Our target is a cupredoxin domain-containing protein from Microvirga, possibly just one domain of it: MRTFTGRLTACLLATGIGGPTMAQTVSPGPSGAVTPVEIAAETINGDLRCRPPRARLPAEERLELRVVNSSERPVAFAAPKFFNASQIVESGGFTWDIAQDRFVVAPRSTVWVRLQSPVPGEYYYSCFEQGQIPTDSTSGFLIVVPAAR

Our starting binder is an antibody Fv: VH: DVQLQESGPSLVKPSQTLSLTCSVTGDSITYGVWSWIRKFPGNRLEYMGYVFFDGITNYNPSLKSRISITRDTSKNQYYLDLNSVTTEDTATYYCANISKGYWGQGTLVTVSA VL: DIVLTQSPATLSVTPGNSVSLSCRASQSIRTRLHWYQQKSHESPRLLIKYASKLVSGIPSRFSGSGSGTDFTLSINSVETEDFGMYFCQQSRNLHLTFGGGTKLEIK

A model of the two together, with the target as the first chain:
């Protein structure tokens, strides 16, 4: 049972002075061009639900996908078409499956994937309790929106 | 409207392979989880296995190396192959998306010499 | 395997009366228990999902309750169309299993 640990910016001395909460070094987080996108798994009345059912994100752009598991159960996240069509830059808080298209998010943990998003389209995702079958409430789409430029 | 329709032989001889097709209309098999279930004489239901939206399969351990579930996403069909059948495999076979409550009408397959 | 034991095996009832059908799991399945009705020569019909959630289009005389290992399907004021087989099914793990069924028949 591993919690996601925040990463400090690695290129600075860990000069975390106990005064102000300003981070002196922070783990590599999103670059200034990275757009965060969040999928949340939560328990409502004993049932796992994943939101949003349609998550919009820009096409062909650097972004950070965050998967937040606020439940007491391990959650599998799978988006094979999306990940296979994306260029994965780095990730943290989990271990990829062999096909690099799904992973498990520990209970009460947040994980992240930095990637360049694919061409426009609708990309199915599921986030479901590990060891269970996905349902409509634990599935959705990553809606990759064309550039309007 | 989502419809599932089983097709295949109604009579199969022992030791042969039972092969069934599920044709799906109104929904794409690249979403969700698509399964095969059978009902034996005497009303016992048994899940046989399923294929996930990403092509990963899961099989009932009792059917182990005898079962294969495959799909053709261009035809929106998925398939059951059950090898080396015996009279114990006589049942009504259903294709289904259990989580959505979609079931085919079922097809009776009799295994007899 | 998670074994689901349904009782009674047969339940005779006069239309208009209420009944309760039991499903007991061999280990906790939390609320991952679903109820189906199957009439002769028909496909199973999903009535209740996740122990207590009535499926759209199913009459409100059907209800479900329970969690953990003990689950109940209730039919308030049974109608003649309700006779048939009732199955419970668990989805706690990937190896889905069904109960042996309860036959609801006219008394």
């Amino acid at each position: 049972m591993r919690t996601f640990t925040g990463r400090l910016t690695a290129c600075l001395l860990a000069t975390g002075i106990g005064g102000p909460t300003m981070a002196q070094t922070v783990s590599p987080g999103p670059s200034g061009a990275v757009t965060p996108v969040e999928i949340a798994a939560e328990t409502i009345n004993g049932d796992l639900r994943c939101r949003p059912p349609r998550a919009r994100l820009p096409a062909e752009e650097r972004l950070e996908l965050r998967v937040v598991n606020s439940s007491e159960r391990p959650v599998a996240f799978a988006a094979p078409k999306f990940f296979n069509a994306s260029q994965i830059v780095e990730s943290g808080g989990f271990t990829w499956d062999i096909a690099q298209d799904r992973f498990v998010v520990a209970p009460r943990s947040t994980v992240w994937v930095r990637l360049q998003s694919p061409v426009p389209g609708e990309y199915y995702y599921s986030c479901f309790e590990q060891g269970q079958i996905p349902t409509d409430s634990t599935s959705g789409f990553l809606i990759v929106v064309p550039a309007a430029r | 409207d989502v419809q599932l329709q089983e097709s295949g032989p109604s009579l199969v001889k022992p030791s042969q392979t039972l092969s069934l097709t599920c044709s799906v209309t109104g929904d794409s098999i690249t979403y969700g989880v698509w399964s095969w279930i059978r009902k034996f004489p005497g009303n016992r239901l048994e899940y046989m296995g399923y294929v996930f939206f990403d092509g990963i399969t899961n099989y009932n351990p009792s059917l182990k190396s005898r079962i294969s579930i495959t799909r053709d996403t261009s035809k929106n069909q998925y398939y059951l192959d059950l090898n080396s059948v015996t009279t114990e495999d006589t049942a009504t076979y259903y294709c289904a998306n259990i989580s959505k409550g979609y079931w085919g009408q079922g097809t009776l397959v009799t295994v007899s010499a | 395997d998670i074994v689901l034991t349904q009782s009674p095996a047969t339940l005779s009832v006069t239309p208009g009366n209420s009944v309760s059908l039991s499903c007991r799991a061999s280990q906790s399945i939390r609320t991952r228990l679903h109820w189906y009705q199957q009439k002769s020569h028909e496909s199973p019909r999903l009535l209740i999902k996740y122990a207590s959630k009535l499926v759209s289009g199913i009459p409100s005389r059907f209800s479900g309750s329970g969690s953990g290992t003990d689950f109940t399907l209730s039919i308030n004021s049974v109608e003649t169309e309700d006779f048939g087989m009732y199955f419970c099914q668990q989805s706690r793990n990937l190896h889905l299993t069904f109960g042996g069924g309860t036959k609801l028949e006219i008394k």

The site combines strand residues, including Y124, F128 and F141, with a loop running from G131 to S137. Around them lie the charged D47, K81, R102 and E129. Those are all target residues; antibody residues will be labelled heavy-chain or light-chain, numbered sequentially along each chain.

Every structure and every change in binding here comes from computation, not experiment. We compare each candidate with the reference, the best design so far.

## Candidate 1

We begin with heavy-chain V33→I and light-chain R30→S, and the pair is predicted to bind worse. In the reference, the valine rests on target I133 and P134, while the arginine pairs with E129 despite lying near the positive R73. Isoleucine adds bulk and serine removes a charge, but the model cannot place this candidate reliably, so the cause stays open.

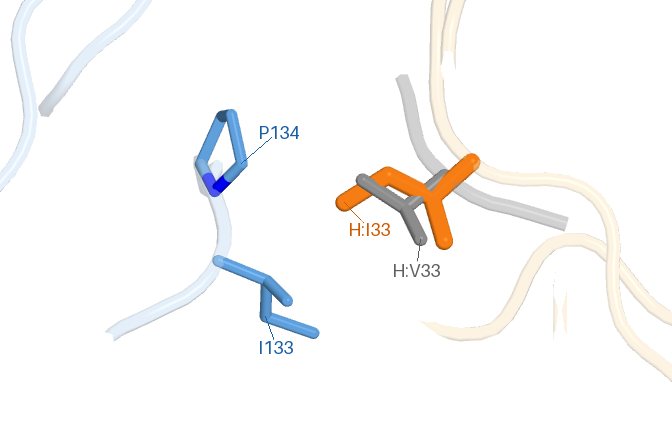
Heavy-chain V33→I beside target I133 and P134, with the old side chain gray, the new one orange and the target's residues blue. Only one of the repeated predictions is pictured each time, with dashes for its possible hydrogen bonds; the discussion ignores those that don't recur across predictions.

## Candidate 2

With light-chain N93→F and L94→F, the modelled interaction gets weaker. The asparagine only grazes target G131, whereas the leucine lies against G131 and Q132 and makes a backbone hydrogen bond to G131. Adjacent rings might crowd this loop, though we have no dependable structure to check.

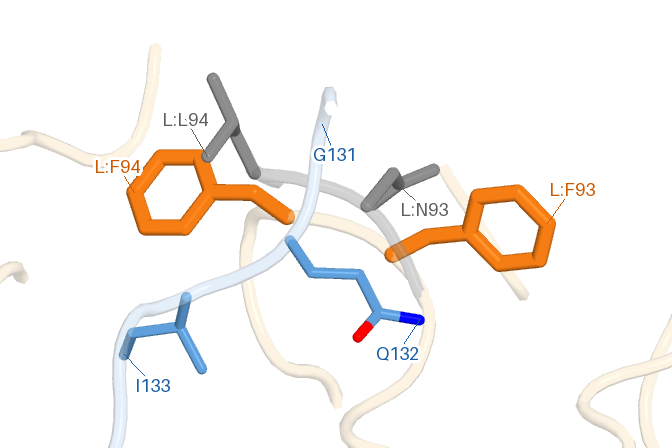
Light-chain N93→F and L94→F near target G131, Q132 and I133.

## Candidate 3

Light-chain T31→S and K53→L together rank worse. Both original residues face target D47, the threonine brushing it and the lysine forming a salt bridge. Leucine cannot supply that charge, a plausible cost, but the candidate's position on the target is uncertain.

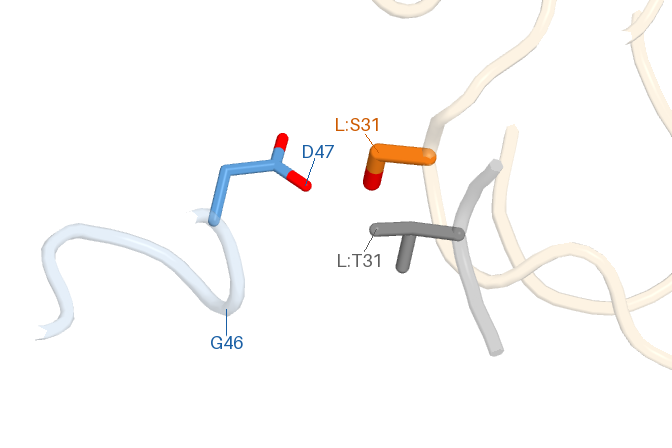
Light-chain T31→S near target G46 and D47.

## Candidate 4

Next come heavy-chain S99→A and K100→I with light-chain L94→S, and predicted binding weakens. Heavy-chain S99 hardly reaches the target, but its neighbour pairs with D136, which isoleucine cannot do. Serine also offers less surface than leucine to G131 and Q132. Either loss could matter; no trustworthy arrangement emerges to tell us.

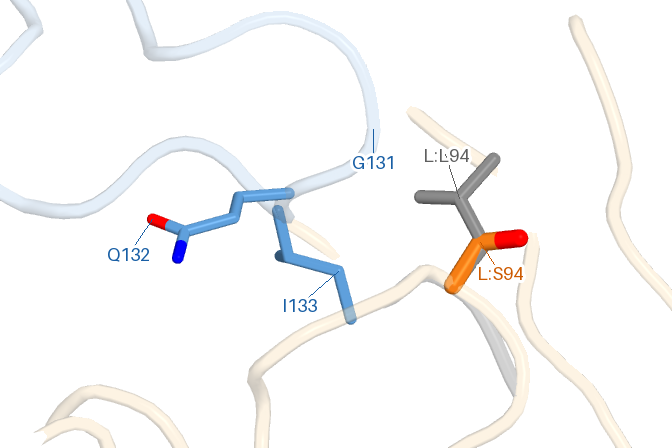
Light-chain L94→S near target G131, Q132 and I133, with the variant laid onto the earlier design's pose.

## Candidate 5

Combining heavy-chain F53→M with light-chain R32→Y and N93→Y ranks worse. The phenylalanine covers target A78, P80, Y124 and S126. The arginine bridges to D47 and E129 and hydrogen-bonds to Q132, while the asparagine is peripheral. We give up a rigid ring and a charge together, and the resulting complex is too uncertain to separate their effects.

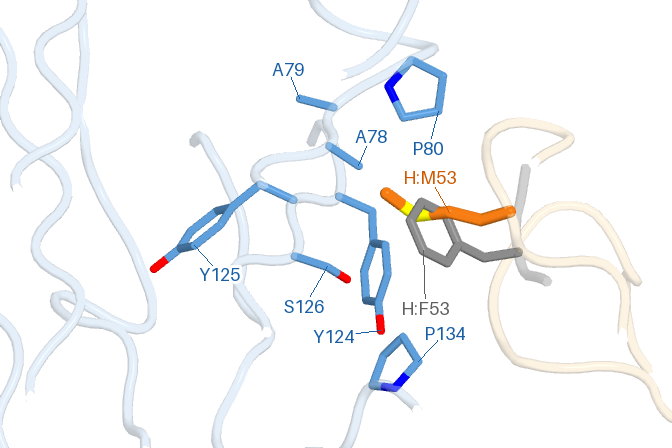
Heavy-chain F53→M among target residues including A78, P80, Y124 and S126.

## Candidate 6

Heavy-chain I56→V and K100→R, with light-chain R92→K, are predicted to bind far better. The valine still just skims target R102, and the new arginine keeps the salt bridge to D136. Light-chain K92 makes a backbone hydrogen bond to Q132, where its predecessor made only glancing contact.

Elsewhere, heavy-chain T30 gains a hydrogen bond to target K81, and heavy-chain F53 extends onto F128 and P134. These conservative edits may let the whole interface seat more closely, though none can take sole credit. We carry all three forward.

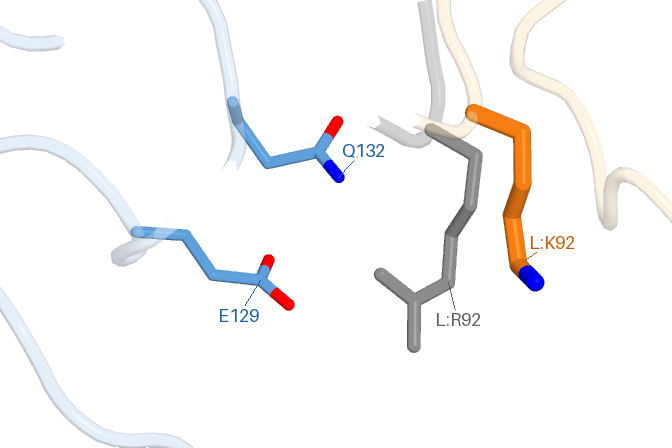
Light-chain R92→K beside target E129 and Q132.

## Candidate 7

The modelled interaction gets much weaker with heavy-chain F53→I and light-chain N93→L and L96→F. The phenylalanine being removed spans the target from P80 to P134, a surface that branched isoleucine may cover poorly. Light-chain L96 sits on I133, where a ring needs more room, and light-chain N93 is marginal. Without a reliable structure, these remain suspicions.

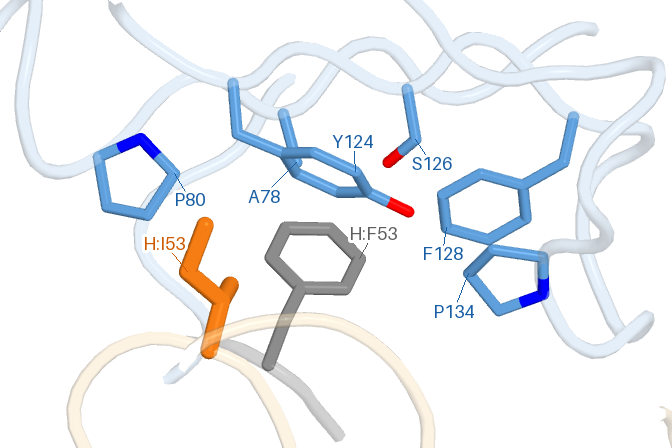
Heavy-chain F53→I among target A78, P80, Y124, S126, F128 and P134.

## Candidate 8

Now take heavy-chain F52→W and S99→T with light-chain S91→D: this candidate ranks better. Tryptophan keeps the phenylalanine's contacts with target F128 and P134 and adds R102 and I133. The threonine and aspartate both settle against I133, where the serines scarcely met the target.

Light-chain T31 and Y50 gain hydrogen bonds to D47 and T135 respectively, although heavy-chain V33 leaves I133 and light-chain R32 loses its bridge to E129. Fuller packing around I133 is a reasonable explanation for the gain. This becomes the reference.

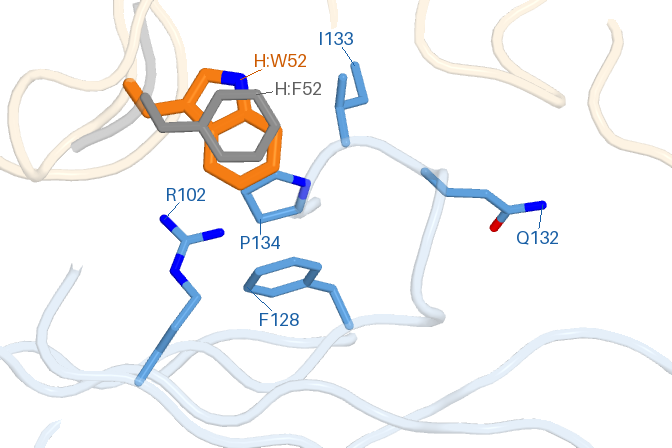
Heavy-chain F52→W beside target R102, F128, Q132, I133 and P134.

## Candidate 9

Heavy-chain W52→D with light-chain R30→S and T31→S leaves predicted binding about the same. Aspartate exchanges the ring's broad packing for a salt bridge to target R102, and heavy-chain V56 moves against that arginine too. Neither serine holds a steady contact, so the links from these positions to E129 and D47 disappear, along with a possible repulsion from R73. Gains and losses may cancel, and we keep the reference.

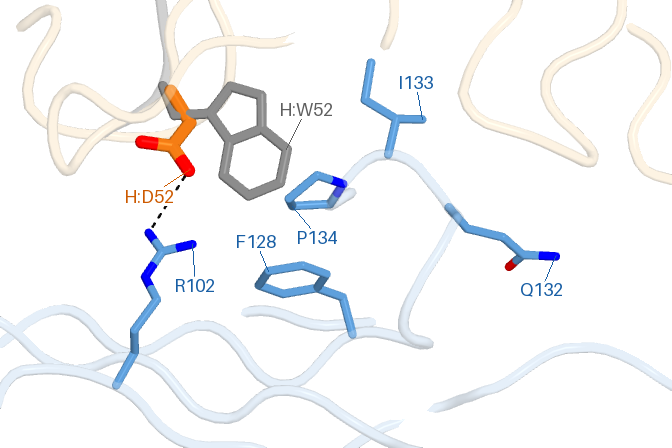
Heavy-chain W52→D near target R102, F128, Q132, I133 and P134.

## Candidate 10

Heavy-chain T30→Y, V33→I and W52→V rank far worse. In the reference, the threonine hydrogen-bonds to target K81 and the valine touches P134. A valine replacing tryptophan offers neither its broad surface nor aspartate's charge for R102. That could contribute, but the other edits add bulk and the model finds no convincing placement.

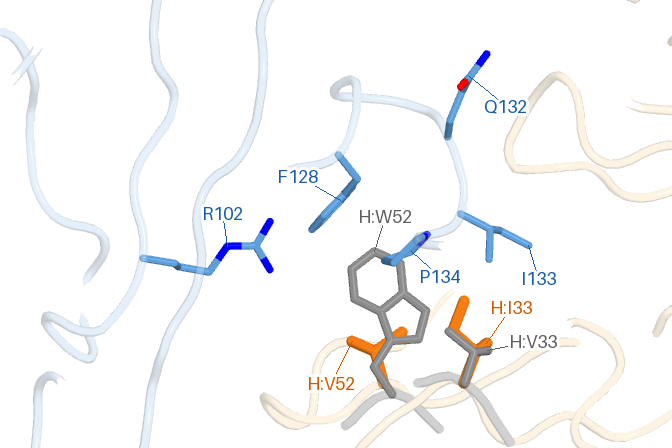
Heavy-chain W52→V and V33→I near target R102, F128, I133 and P134.

## Candidate 11

With heavy-chain V33→S and light-chain K53→Y and D91→Y, binding is predicted to be much worse. Serine takes away greasy surface at target P134, and tyrosine may be too large for the aspartate's place against I133. By now the lysine merely sits near the like-charged target R49. The new contacts cannot be established.

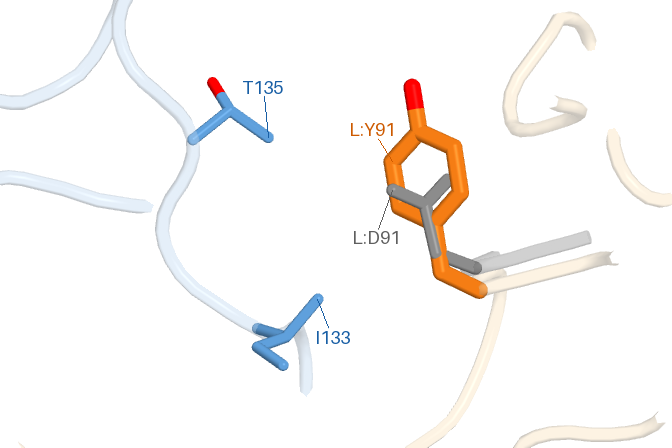
Light-chain D91→Y near target I133 and T135.

## Candidate 12

The heavy-chain edits G32→M, D54→Y and R100→Y weaken the modelled interaction. Methionine preserves the backbone hydrogen bond to target Y124 and adds packing on Y124, P134 and T135. The tyrosines still touch P80 and D136, but the original salt bridges to R102 and D136 are gone. Light-chain K49 picks up D136, yet the lost charge pairs may outweigh these additions.

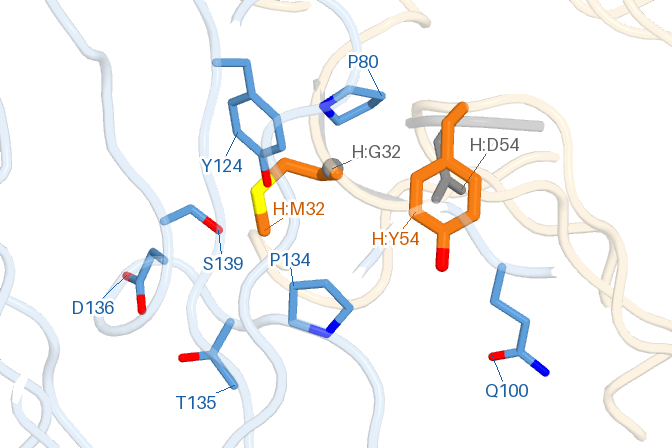
Heavy-chain D54→Y and G32→M among target residues including P80, Y124, P134 and T135.

## Candidate 13

Heavy-chain Y31→K and Y50→W plus light-chain L96→Y rank far below the reference. The first edit brings a charge to a position lying on the target's Y124 and F141 rings. The others enlarge side chains already touching I133. Mismatched chemistry and crowding are both plausible, but the predicted structure is too doubtful to confirm either.

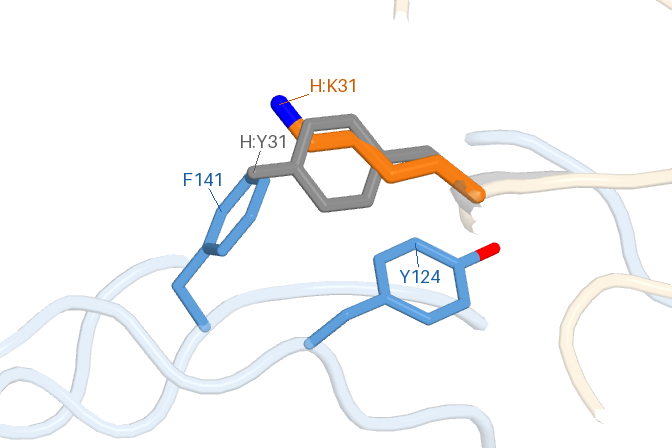
Heavy-chain Y31→K beside target Y124 and F141.

## Candidate 14

For light-chain T31→S and H95→P, the prediction is far worse binding. Serine drops the hydrogen bond to target D47, while neither histidine nor proline steadily touches the target. Farther away, heavy-chain G32 loses its bond to Y124, and heavy-chain W52 leaves R102 and I133.

The same serine appeared in candidate 9 with no net penalty. Proline may therefore be reshaping its loop and shifting the antibody, although it is never tested alone.

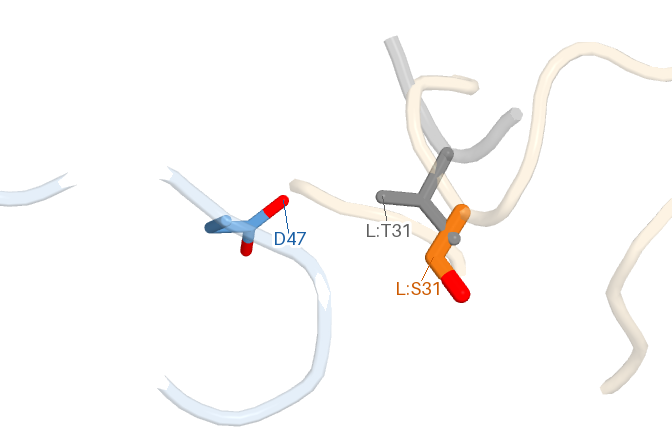
Light-chain T31→S beside target D47.

## Candidate 15

Tyrosines arrive through heavy-chain W52→Y and T99→Y, and the modelled interaction gets far weaker. Both original residues contact target I133. The first position has already accommodated phenylalanine and aspartate, so a large ring in place of the compact threonine looks the likelier problem. We lack a reliable complex to verify that.

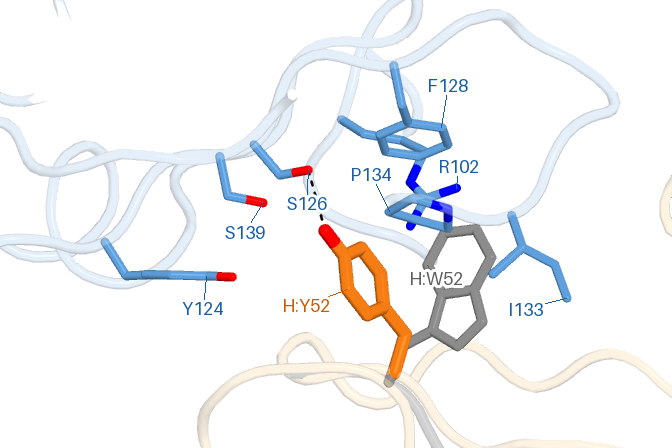
Heavy-chain W52→Y among target residues including R102, F128, I133 and P134.

## Candidate 16

Heavy-chain Y31→I and G32→Y are predicted to bind better. Isoleucine keeps the packing on target Y124 and F141, suggesting that this spot needs no aromatic ring. The new tyrosine retains glycine's backbone hydrogen bond to Y124 and adds side-chain packing on Y124 and S139.

Light-chain K49 also gains a salt bridge to D136. Unlike candidate 12, this one fills the space beside the glycine while keeping the heavy-chain charges, which may explain the difference. Both edits enter the reference.

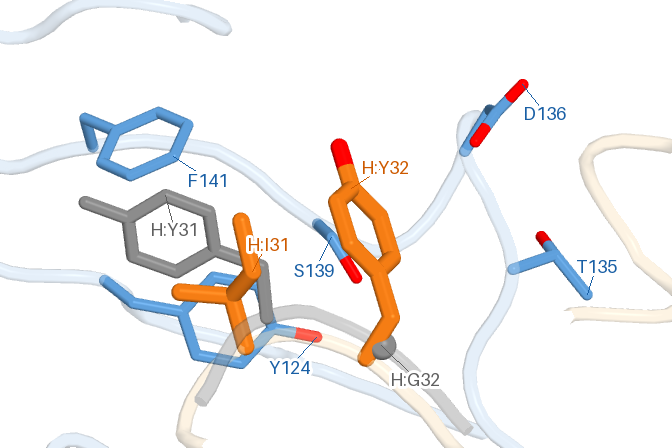
Heavy-chain G32→Y and Y31→I near target Y124, T135, D136, S139 and F141.

## Candidate 17

Heavy-chain F53→I with light-chain Y50→E and L94→I ranks far worse. The heavy-chain isoleucine retains only target P80 and Y124 from the ring's broad footprint. Glutamate gives up the hydrogen bond and packing at T135 and puts a negative charge near D47. The light-chain isoleucine keeps the backbone bond to G131 but no longer packs against it.

Heavy-chain T30 and Y32 also lose their hydrogen bonds. Reduced packing and repulsion probably both contribute, so the reference stands.

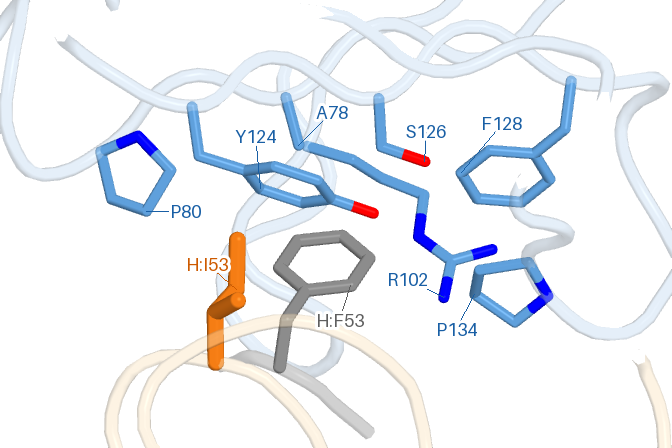
Heavy-chain F53→I among target residues including A78, P80, Y124, F128 and P134.

## What this target wants

The best design is candidate 16, which ranks far above the start and has a confidently modelled interface. It carries heavy-chain Y31→I, G32→Y, F52→W, I56→V, S99→T and K100→R, with light-chain S91→D and R92→K.

Here is its sequence: VH: DVQLQESGPSLVKPSQTLSLTCSVTGDSITIYVWSWIRKFPGNRLEYMGYVWFDGVTNYNPSLKSRISITRDTSKNQYYLDLNSVTTEDTATYYCANITRGYWGQGTLVTVSA VL: DIVLTQSPATLSVTPGNSVSLSCRASQSIRTRLHWYQQKSHESPRLLIKYASKLVSGIPSRFSGSGSGTDFTLSINSVETEDFGMYFCQQDKNLHLTFGGGTKLEIK

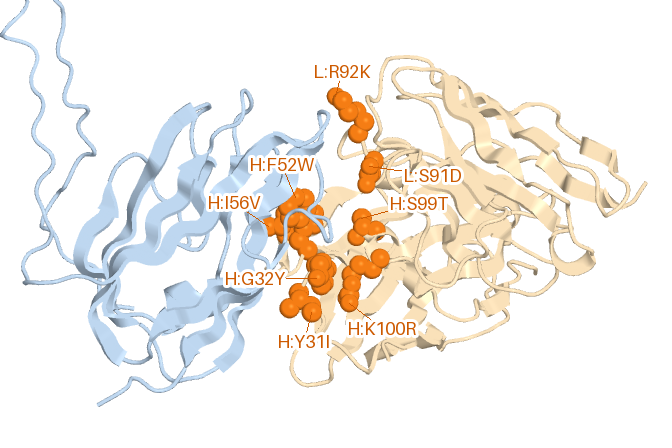
The whole final complex, with the target pale blue, the binder pale orange and the side chains that differ from the start as orange spheres.

The predictions favor broad hydrophobic coverage of the target's strands. Heavy-chain I31 and Y32 lie against Y124, and heavy-chain F53 stretches from P80 to P134. Heavy-chain W52 packs on F128 and the loop, although an aspartate pairing with R102 ranks similarly in one combination.

Around target I133 and P134, they favor a close fit: heavy-chain Y50, with the smaller heavy-chain V33 and T99 and light-chain D91 and L96. Nearby, light-chain K92 and L94 make backbone hydrogen bonds to Q132 and G131, and light-chain Y50 bonds to T135.

At the edges, they favor complementary polar groups: heavy-chain D54 for target R102, heavy-chain R100 and light-chain K49 for D136, and heavy-chain T30 for K81.

Since the edits always come in groups, the warnings are tentative. The predictions argue against replacing heavy-chain F53 with a non-aromatic residue, adding rings at the compact positions around I133, stripping the heavy-chain salt bridges, putting acid near D47, or introducing proline at light-chain position 95.